Changing a nanobody against a Burkholderiaceae phosphatase-like domain

The target is a beta-lactamase hydrolase-like protein phosphatase-like domain-containing protein from Burkholderiaceae.

Target sequence: MTASIPGFQRVGHDVAIGGQPSSDHLAQLKQEGFLSIVNLRPTFEQAGFDEQAEAIRGGLNYFHIPIVDADSLTPGAVNVLDGILADPVNLPVVVHCGSGNRVGALFALRAAWLKGADLHEALRIGRDHGLTRLEDDVRRILST

Starting nanobody, numbered sequentially rather than by an antibody scheme: EVQLVESGGGLVQAGGSLRLSCVASGITVETAFLAWYRQPPGNERDWVATIYQGFTVYADSVKGRFTVSRDNAKNTLYLQMNSLEPEDTATYYCWDFYGAIWGQGTLVTVSS

Modelled complex:
């Protein structure tokens, strides 16, 4: 079982996804065996505390890939996420935004652009990682 | 206030090399989330490379030929372009992901 982070779910052995952790959650994640956290929320979506400072204090590696909307769903962002996931020193990792939706969008694009998934498989992977409201945007990006 | 100023573009023959610079102010290049993009004539901007912390990632079309680096003392991002091809002809931009800021661009023309 995972921390009580809203929308939290483990997807395989190395990745968990979800919404915004509290400062208490960040302190607990290391004890539960997580090594890293990836924050997808832009700075203006402030969680009410300094997430970078709290993650580092909790012993986690901290990464920040701000995703504002569909225009932020870029190859650069996807490739940075893929690089984080490829390095065992970062795993297991929590990837989060406000609700998990942006997490799912990035994983869908990673599947299609970097892992050879077709549209149907990419969207399935996206949904497995929290994709909801951005699904139509992901379809549009992958159809062009 | 963030500003990014690209330079180093020019005319170069196929097979040649060129190094582009992006001088930053208002951010610290060492800790920034930066990318190179390029816009071929009459086309959309294409991602080229990204540097963030210890990660440097490249588009497939430039892997092995282009290298991103930075000089923290000069607060400058570099793009070293080797084995240039006519298809590399474009205006090259640096991009600050956090500030959503583009530079003004520098033109690279690769002649055959």
């Amino acid at each position: 079982m995972t921390a009580s982070i809203p929308g939290f779910q483990r997807v395989g052995h190395d990745v968990a996804i979800g919404g915004q952790p509290s400062s208490d959650h960040l302190a607990q994640l290391k004890q539960e065996g997580f090594l890293s956290i990836v924050n997808l929320r832009p700075t203006f979506e402030q969680a009410g505390f300094d997430e970078q400072a709290e993650a580092i204090r909790g012993g986690l590696n901290y990464f920040h890939i701000p995703i504002v909307d569909a225009d932020s769903l870029t190859p650069g962002a996807v490739n940075v996420l893929d690089g984080i996931l490829a390095d065992p020193v970062n795993l297991p990792v929590v990837v989060h935004c406000g609700s998990g939706n942006r997490v799912g969008a990035l994983f869908a694009l990673r599947a299609a652009w970097l892992k050879g998934a077709d549209l149907h498989e990419a969207l399935r992977i996206g949904r497995d990682h929290g994709l909801t409201r951005l699904e139509d945007d992901v379809r549009r990006i992958l159809s062009t | 206030e963030v500003q990014l100023v690209e330079s180093g573009g020019g005319l170069v023959q196929a097979g040649g090399s060129l190094r582009l610079s992006c001088v930053a102010s208002g951010i610290t290049v060492e800790t920034a989330f930066l990318a190179w993009y390029r816009q071929p004539p009459g086309n959309e901007r294409d991602w080229v490379a990204t540097i963030y912390q210890g990660f440097t990632v490249y588009a497939d079309s430039v892997k092995g030929r282009f290298t991103v680096s930075r000089d923290n003392a000069k607060n400058t991002l570099y793009l070293q372009m080797n084995s240039l091809e006519p298809e590399d002809t474009a205006t090259y931009y640096c991009w600050d992901f956090y500030g959503a800021i583009w530079g003004q661009g520098t033109l690279v023309t690769v002649s055959s």

None of these binders has been made or tested, and all structures and binding effects are predictions.

The first trial makes T50S in the binder's CDR2, and predicted binding falls far below that of the starting design. T50 only grazes G76 and V80 on a target helix. Serine keeps the hydroxyl and gives up a methyl group, yet the variant cannot be placed reliably on the target. Such light contacts do not explain so large an effect. The starting design remains the template, the best design so far and the one on which the next change is made.

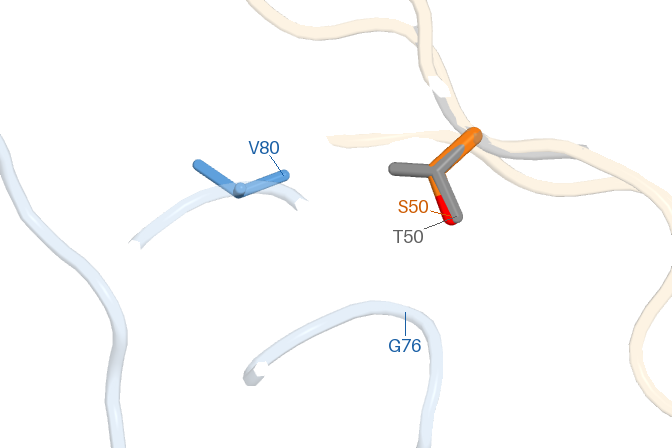
T50S laid onto the earlier design's pose near target G76 and V80, with the old side chain gray, the new one orange and the target's residues blue. Only one of the repeated predictions is pictured each time, with dashes for its possible hydrogen bonds; some don't hold up in repeat predictions, and the text doesn't count them.

In trial 2, F55I/Y98F/G99N is expected to improve binding greatly. In CDR2, F55 lies against target F63, G83 and I84; the smaller isoleucine keeps the hydrophobic partners F63 and I84 and gives up G83. In CDR3, phenylalanine lacks the hydroxyl of Y98 and loses the hydrogen bond to the backbone of target H64, but its ring still rests on H64 and P66. Position 99 has no lasting contact as either glycine or asparagine. This trial cannot divide the credit among the three changes, and all enter the template.

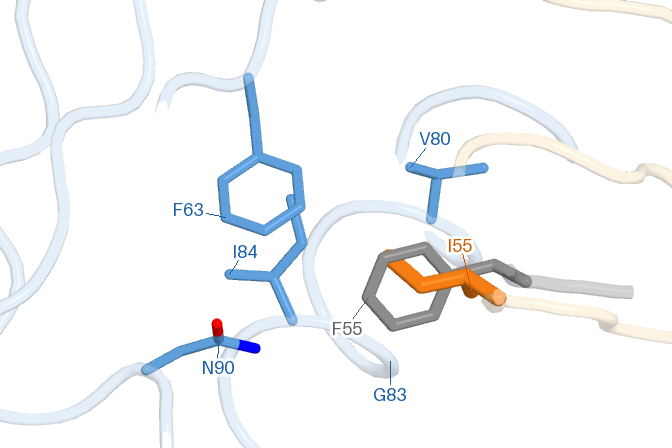
F55I with target F63, V80, G83, I84 and N90.

As a result of I55W in trial 3, predicted affinity drops steeply. The binder's I55 fits against target F63 and I84, where a strand and a helix meet, whereas the tryptophan variant has no dependable docked position. Phenylalanine was accommodated here, so the likely difficulty is the size of the double ring rather than aromatic character. I55 stays.

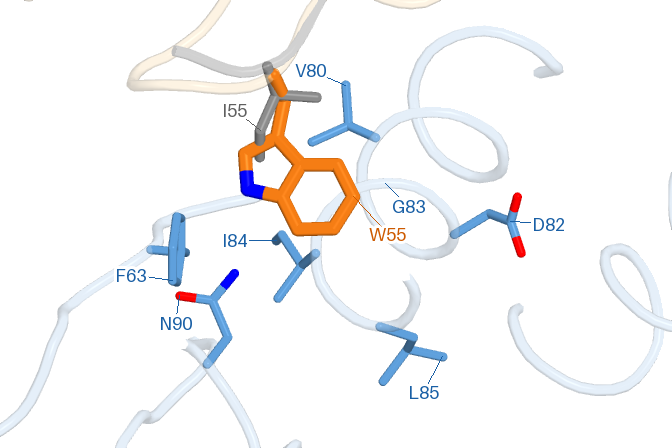
I55W laid onto the earlier design's pose, with target F63, V80, D82, G83, I84, L85 and N90.

Trial 4, V57L, is strongly unfavorable in the prediction. V57, in the binder's CDR2, sits against N79 on the target helix, and with leucine no convincing complex forms. Both side chains are hydrophobic, but leucine reaches farther and branches one carbon later, which suggests that shape matters here. The template keeps valine.

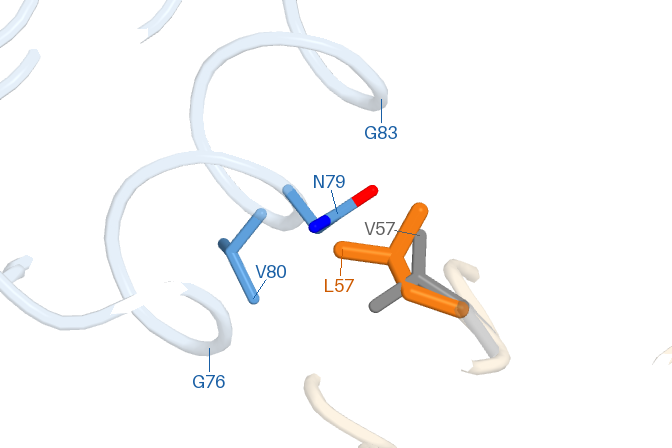
V57L laid onto the earlier design's pose, with target G76, N79, V80 and G83.

Trial 5 makes T50S on the current template, and the result is a predicted improvement. Here the binder's T50 rests against target V80, while serine only brushes G76 and V80. A smaller residue may let its neighbors settle around the helix, but the same change fared very badly before F55I/Y98F/G99N, so any benefit appears to depend on the surrounding sequence. S50 is carried forward.

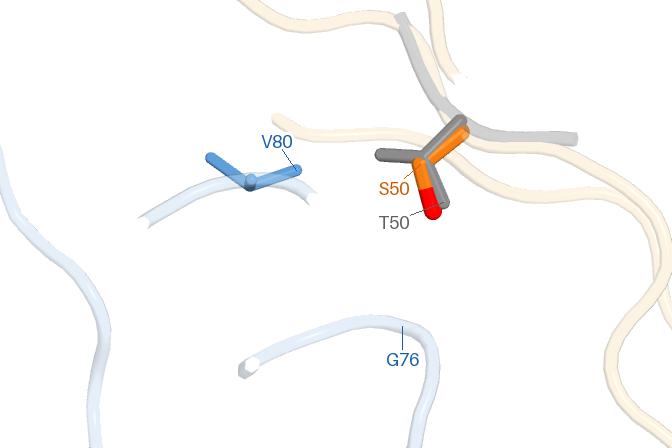
T50S with target G76 and V80.

In trial 6, V57R is expected to weaken binding severely. The binder's V57 now touches both N79 and V80 of the target, and the arginine variant finds no well-defined pose. Arginine brings a charge, but since uncharged leucine also fared badly, excess length is the simpler explanation for both. V57 is retained.

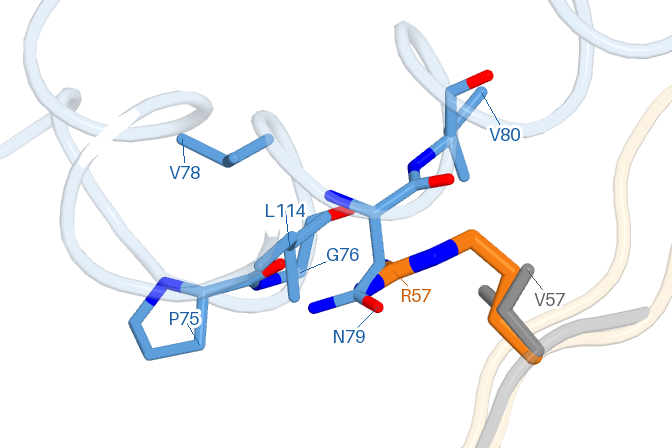
V57R laid onto the earlier design's pose, with target P75, G76, V78, N79, V80 and L114.

With S50Q/Y52S/F97Y in trial 7, computed affinity decreases sharply. In the template, S50 skims target G76 and V80, Y52 in CDR2 leans on target F63 and hydrogen-bonds to the H64 backbone, and F97 in CDR3 covers target G76. The changes lengthen the first residue, strip the ring from the second and add a hydroxyl to the third. The variant's placement is uncertain, no single change can be blamed, and none is kept.

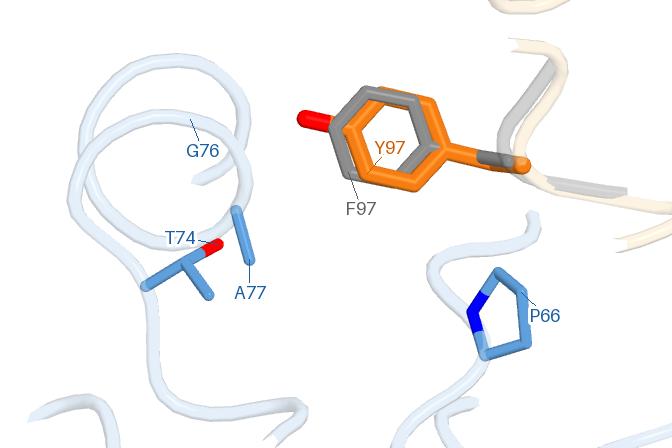
F97Y laid onto the earlier design's pose, with target P66, T74, G76 and A77.

The prediction for trial 8, Y52E, is highly unfavorable. The binder's tyrosine offers a ring to target F63 and a hydrogen bond to the H64 backbone; with glutamate, no reliable binding arrangement emerges. A carboxylate cannot replace aromatic packing and is costly to remove from water, which may account for the loss. Y52 remains.

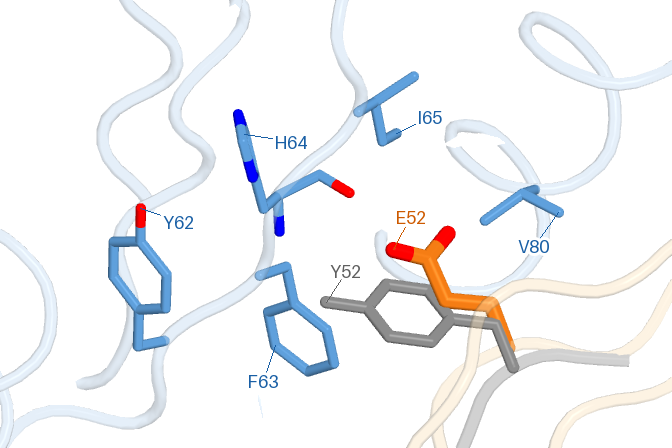
Y52E laid onto the earlier design's pose, with target Y62, F63, H64, I65 and V80.

Trial 9, G54T, gives a predicted gain over the template. Neither glycine nor threonine at this CDR2 position touches the target consistently, so contacts do not explain the result. Threonine restricts the backbone more than glycine does and might steady the loop that carries the binder's Y52, Q53 and I55. T54 joins the template.

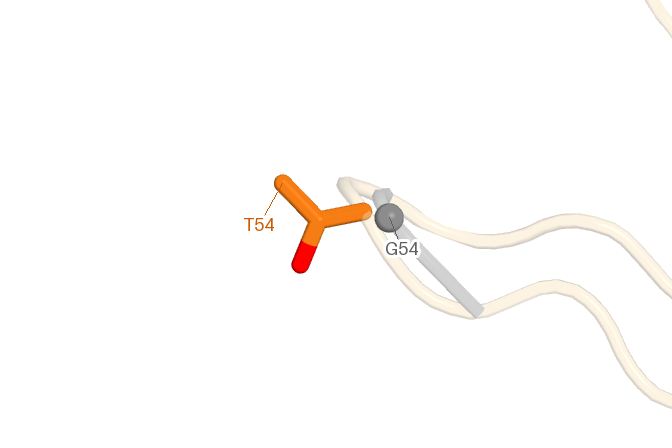
G54T, with no target residue close enough to be drawn.

In trial 10, F98Y is expected to weaken binding greatly. The binder's F98 lies on target H64 and P66. Tyrosine regains the hydrogen bond to the H64 backbone and keeps P66, but loses the packing against H64. Elsewhere, the binder's F97 moves from target G76 to P66, and its V57 loses target V80. The hydrogen bond seems to come at the price of a poorer fit along the helix. This reversal isolates one change from trial 2 and supports phenylalanine, at least in the present template, which keeps F98.

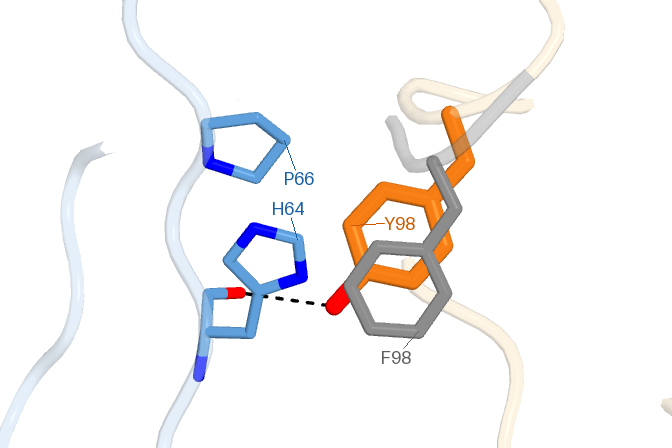
F98Y with target H64 and P66.

As a result of Y52W in trial 11, modelled affinity falls a long way. In this template Y52 rests on target F63 and H64 and still bonds to the H64 backbone, while the tryptophan variant cannot be docked with any assurance. Tryptophan is aromatic and can donate a hydrogen bond, but its wider ring and differently placed donor probably do not fit the target strand. The change is dropped.

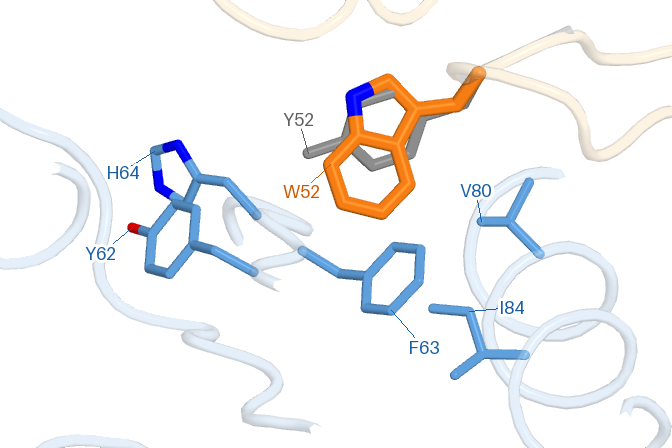
Y52W laid onto the earlier design's pose, with target Y62, F63, H64, V80 and I84.

Trial 12, S50Y, is computed to be very unfavorable. The binder's serine makes only glancing contact with target G76 and V80, and tyrosine leaves the complex poorly defined. A light contact need not mean there is a cavity to fill, and a large ring here probably crowds the helix. S50 stays.

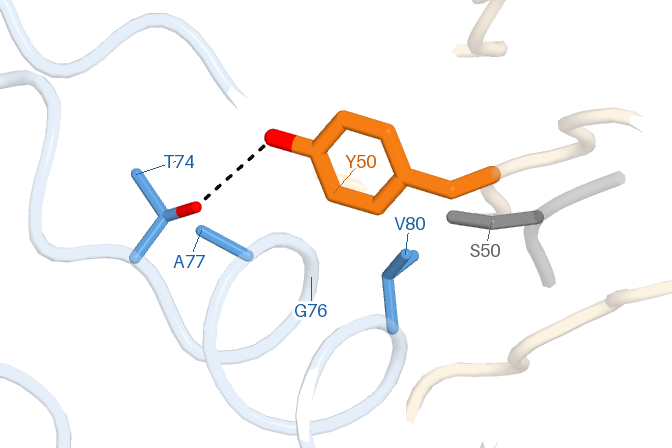
S50Y with target T74, G76, A77 and V80.

Trial 13, Y52H, is a large predicted step back from the template. Tyrosine's contacts with target F63 and H64 give way to an uncertain pose. Histidine has a ring and can form hydrogen bonds, but it is shorter and more polar. Taken with glutamate and tryptophan, it suggests that this position needs tyrosine's particular combination of ring shape and reach. Y52 is kept.

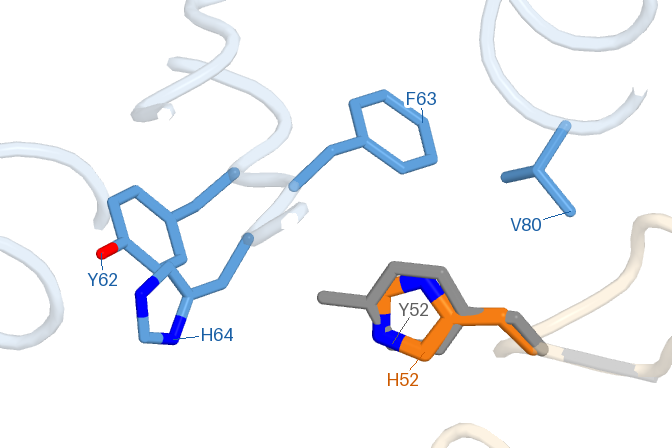
Y52H laid onto the earlier design's pose, with target Y62, F63, H64 and V80.

In trial 14, F33L/S50R/Y52R is expected to reduce binding drastically. F33, in the binder's CDR1, spans target I65 and V80, S50 lies just beside the helix, and Y52 holds the strand at F63 and H64. The variant removes two aromatic rings, adds two long, charged side chains and has no trustworthy pose. Any of the changes could be responsible, and the template is unaltered.

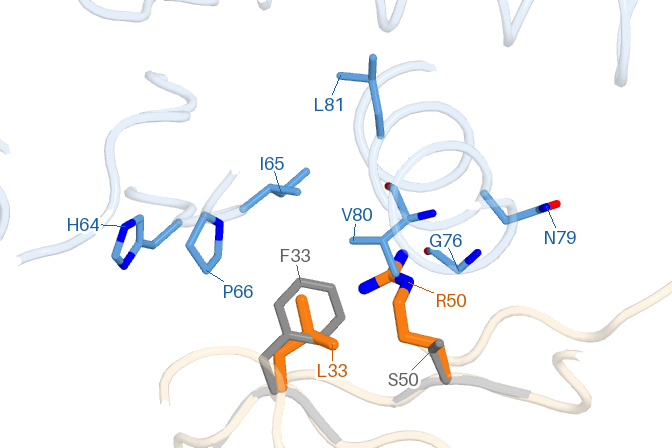
F33L and S50R with target H64, I65, P66, G76, N79, V80 and L81.

With F33W/I55L/F98H in trial 15, predicted affinity decreases markedly. W33 keeps phenylalanine's contacts with target I65 and V80 and adds P66 and A77. L55 trades target F63 and I84 for V80 and G83. H98 stays on target H64 and P66 and adds a hydrogen bond to the H64 backbone. Meanwhile the binder's framework residue W47 loses target P75, and its V57 loses V80. As with F98Y, new contacts accompany losses along the helix, though here the cause cannot be assigned to one change. None is adopted.

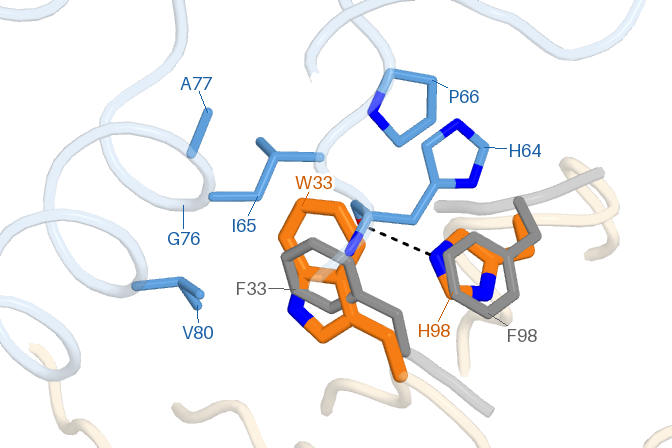
F33W and F98H with target H64, I65, P66, G76, A77 and V80.

The best design overall is the template from trial 9, which carries T50S/G54T/F55I/Y98F/G99N. It is predicted to bind far better than the starting nanobody, with a confidently modelled interface.

Its sequence is: EVQLVESGGGLVQAGGSLRLSCVASGITVETAFLAWYRQPPGNERDWVASIYQTITVYADSVKGRFTVSRDNAKNTLYLQMNSLEPEDTATYYCWDFFNAIWGQGTLVTVSS

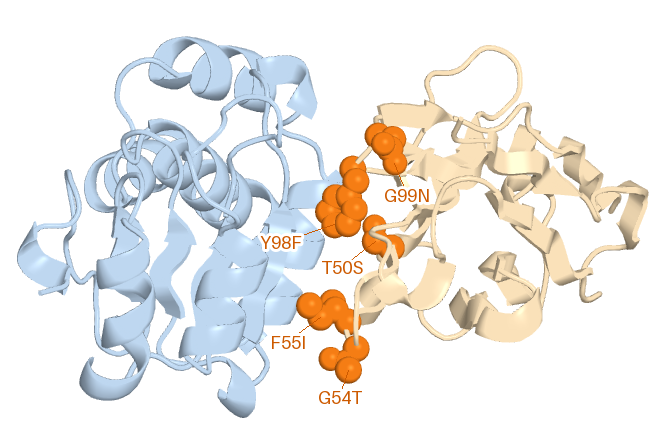
The whole final complex, with the target pale blue, the binder pale orange and the side chains that differ from the start as orange spheres.

Against this target, the predictions favor a close, largely hydrophobic fit across the strand from Y62 to I65, the adjoining P66 and the helix from P75 to I84. On the strand, the binder's Y52 and Q53 lie against F63 and hydrogen-bond to the backbone of H64 and Y62, respectively, while its F98 covers H64 and P66. Tyrosine is preferred at 52 and phenylalanine at 98. The binder's F33 and I55 bridge strand and helix, meeting I65 and V80, and F63 and I84, respectively. Along the helix, its W47 covers P75, G76 and N79, its F97 rests on G76, and its compact V57 meets N79 and V80. Binder positions 33, 47, 53 and 97 were never varied alone, so their side chains are supported mainly by their contacts.

The predictions also favor a small residue at binder position 50, with serine preferred only in the later template, and threonine over glycine at 54. They disfavor bulk at 50, tryptophan at 55, longer side chains at 57, every replacement tried for Y52, and a hydrogen bond from 98 that comes at the expense of packing elsewhere.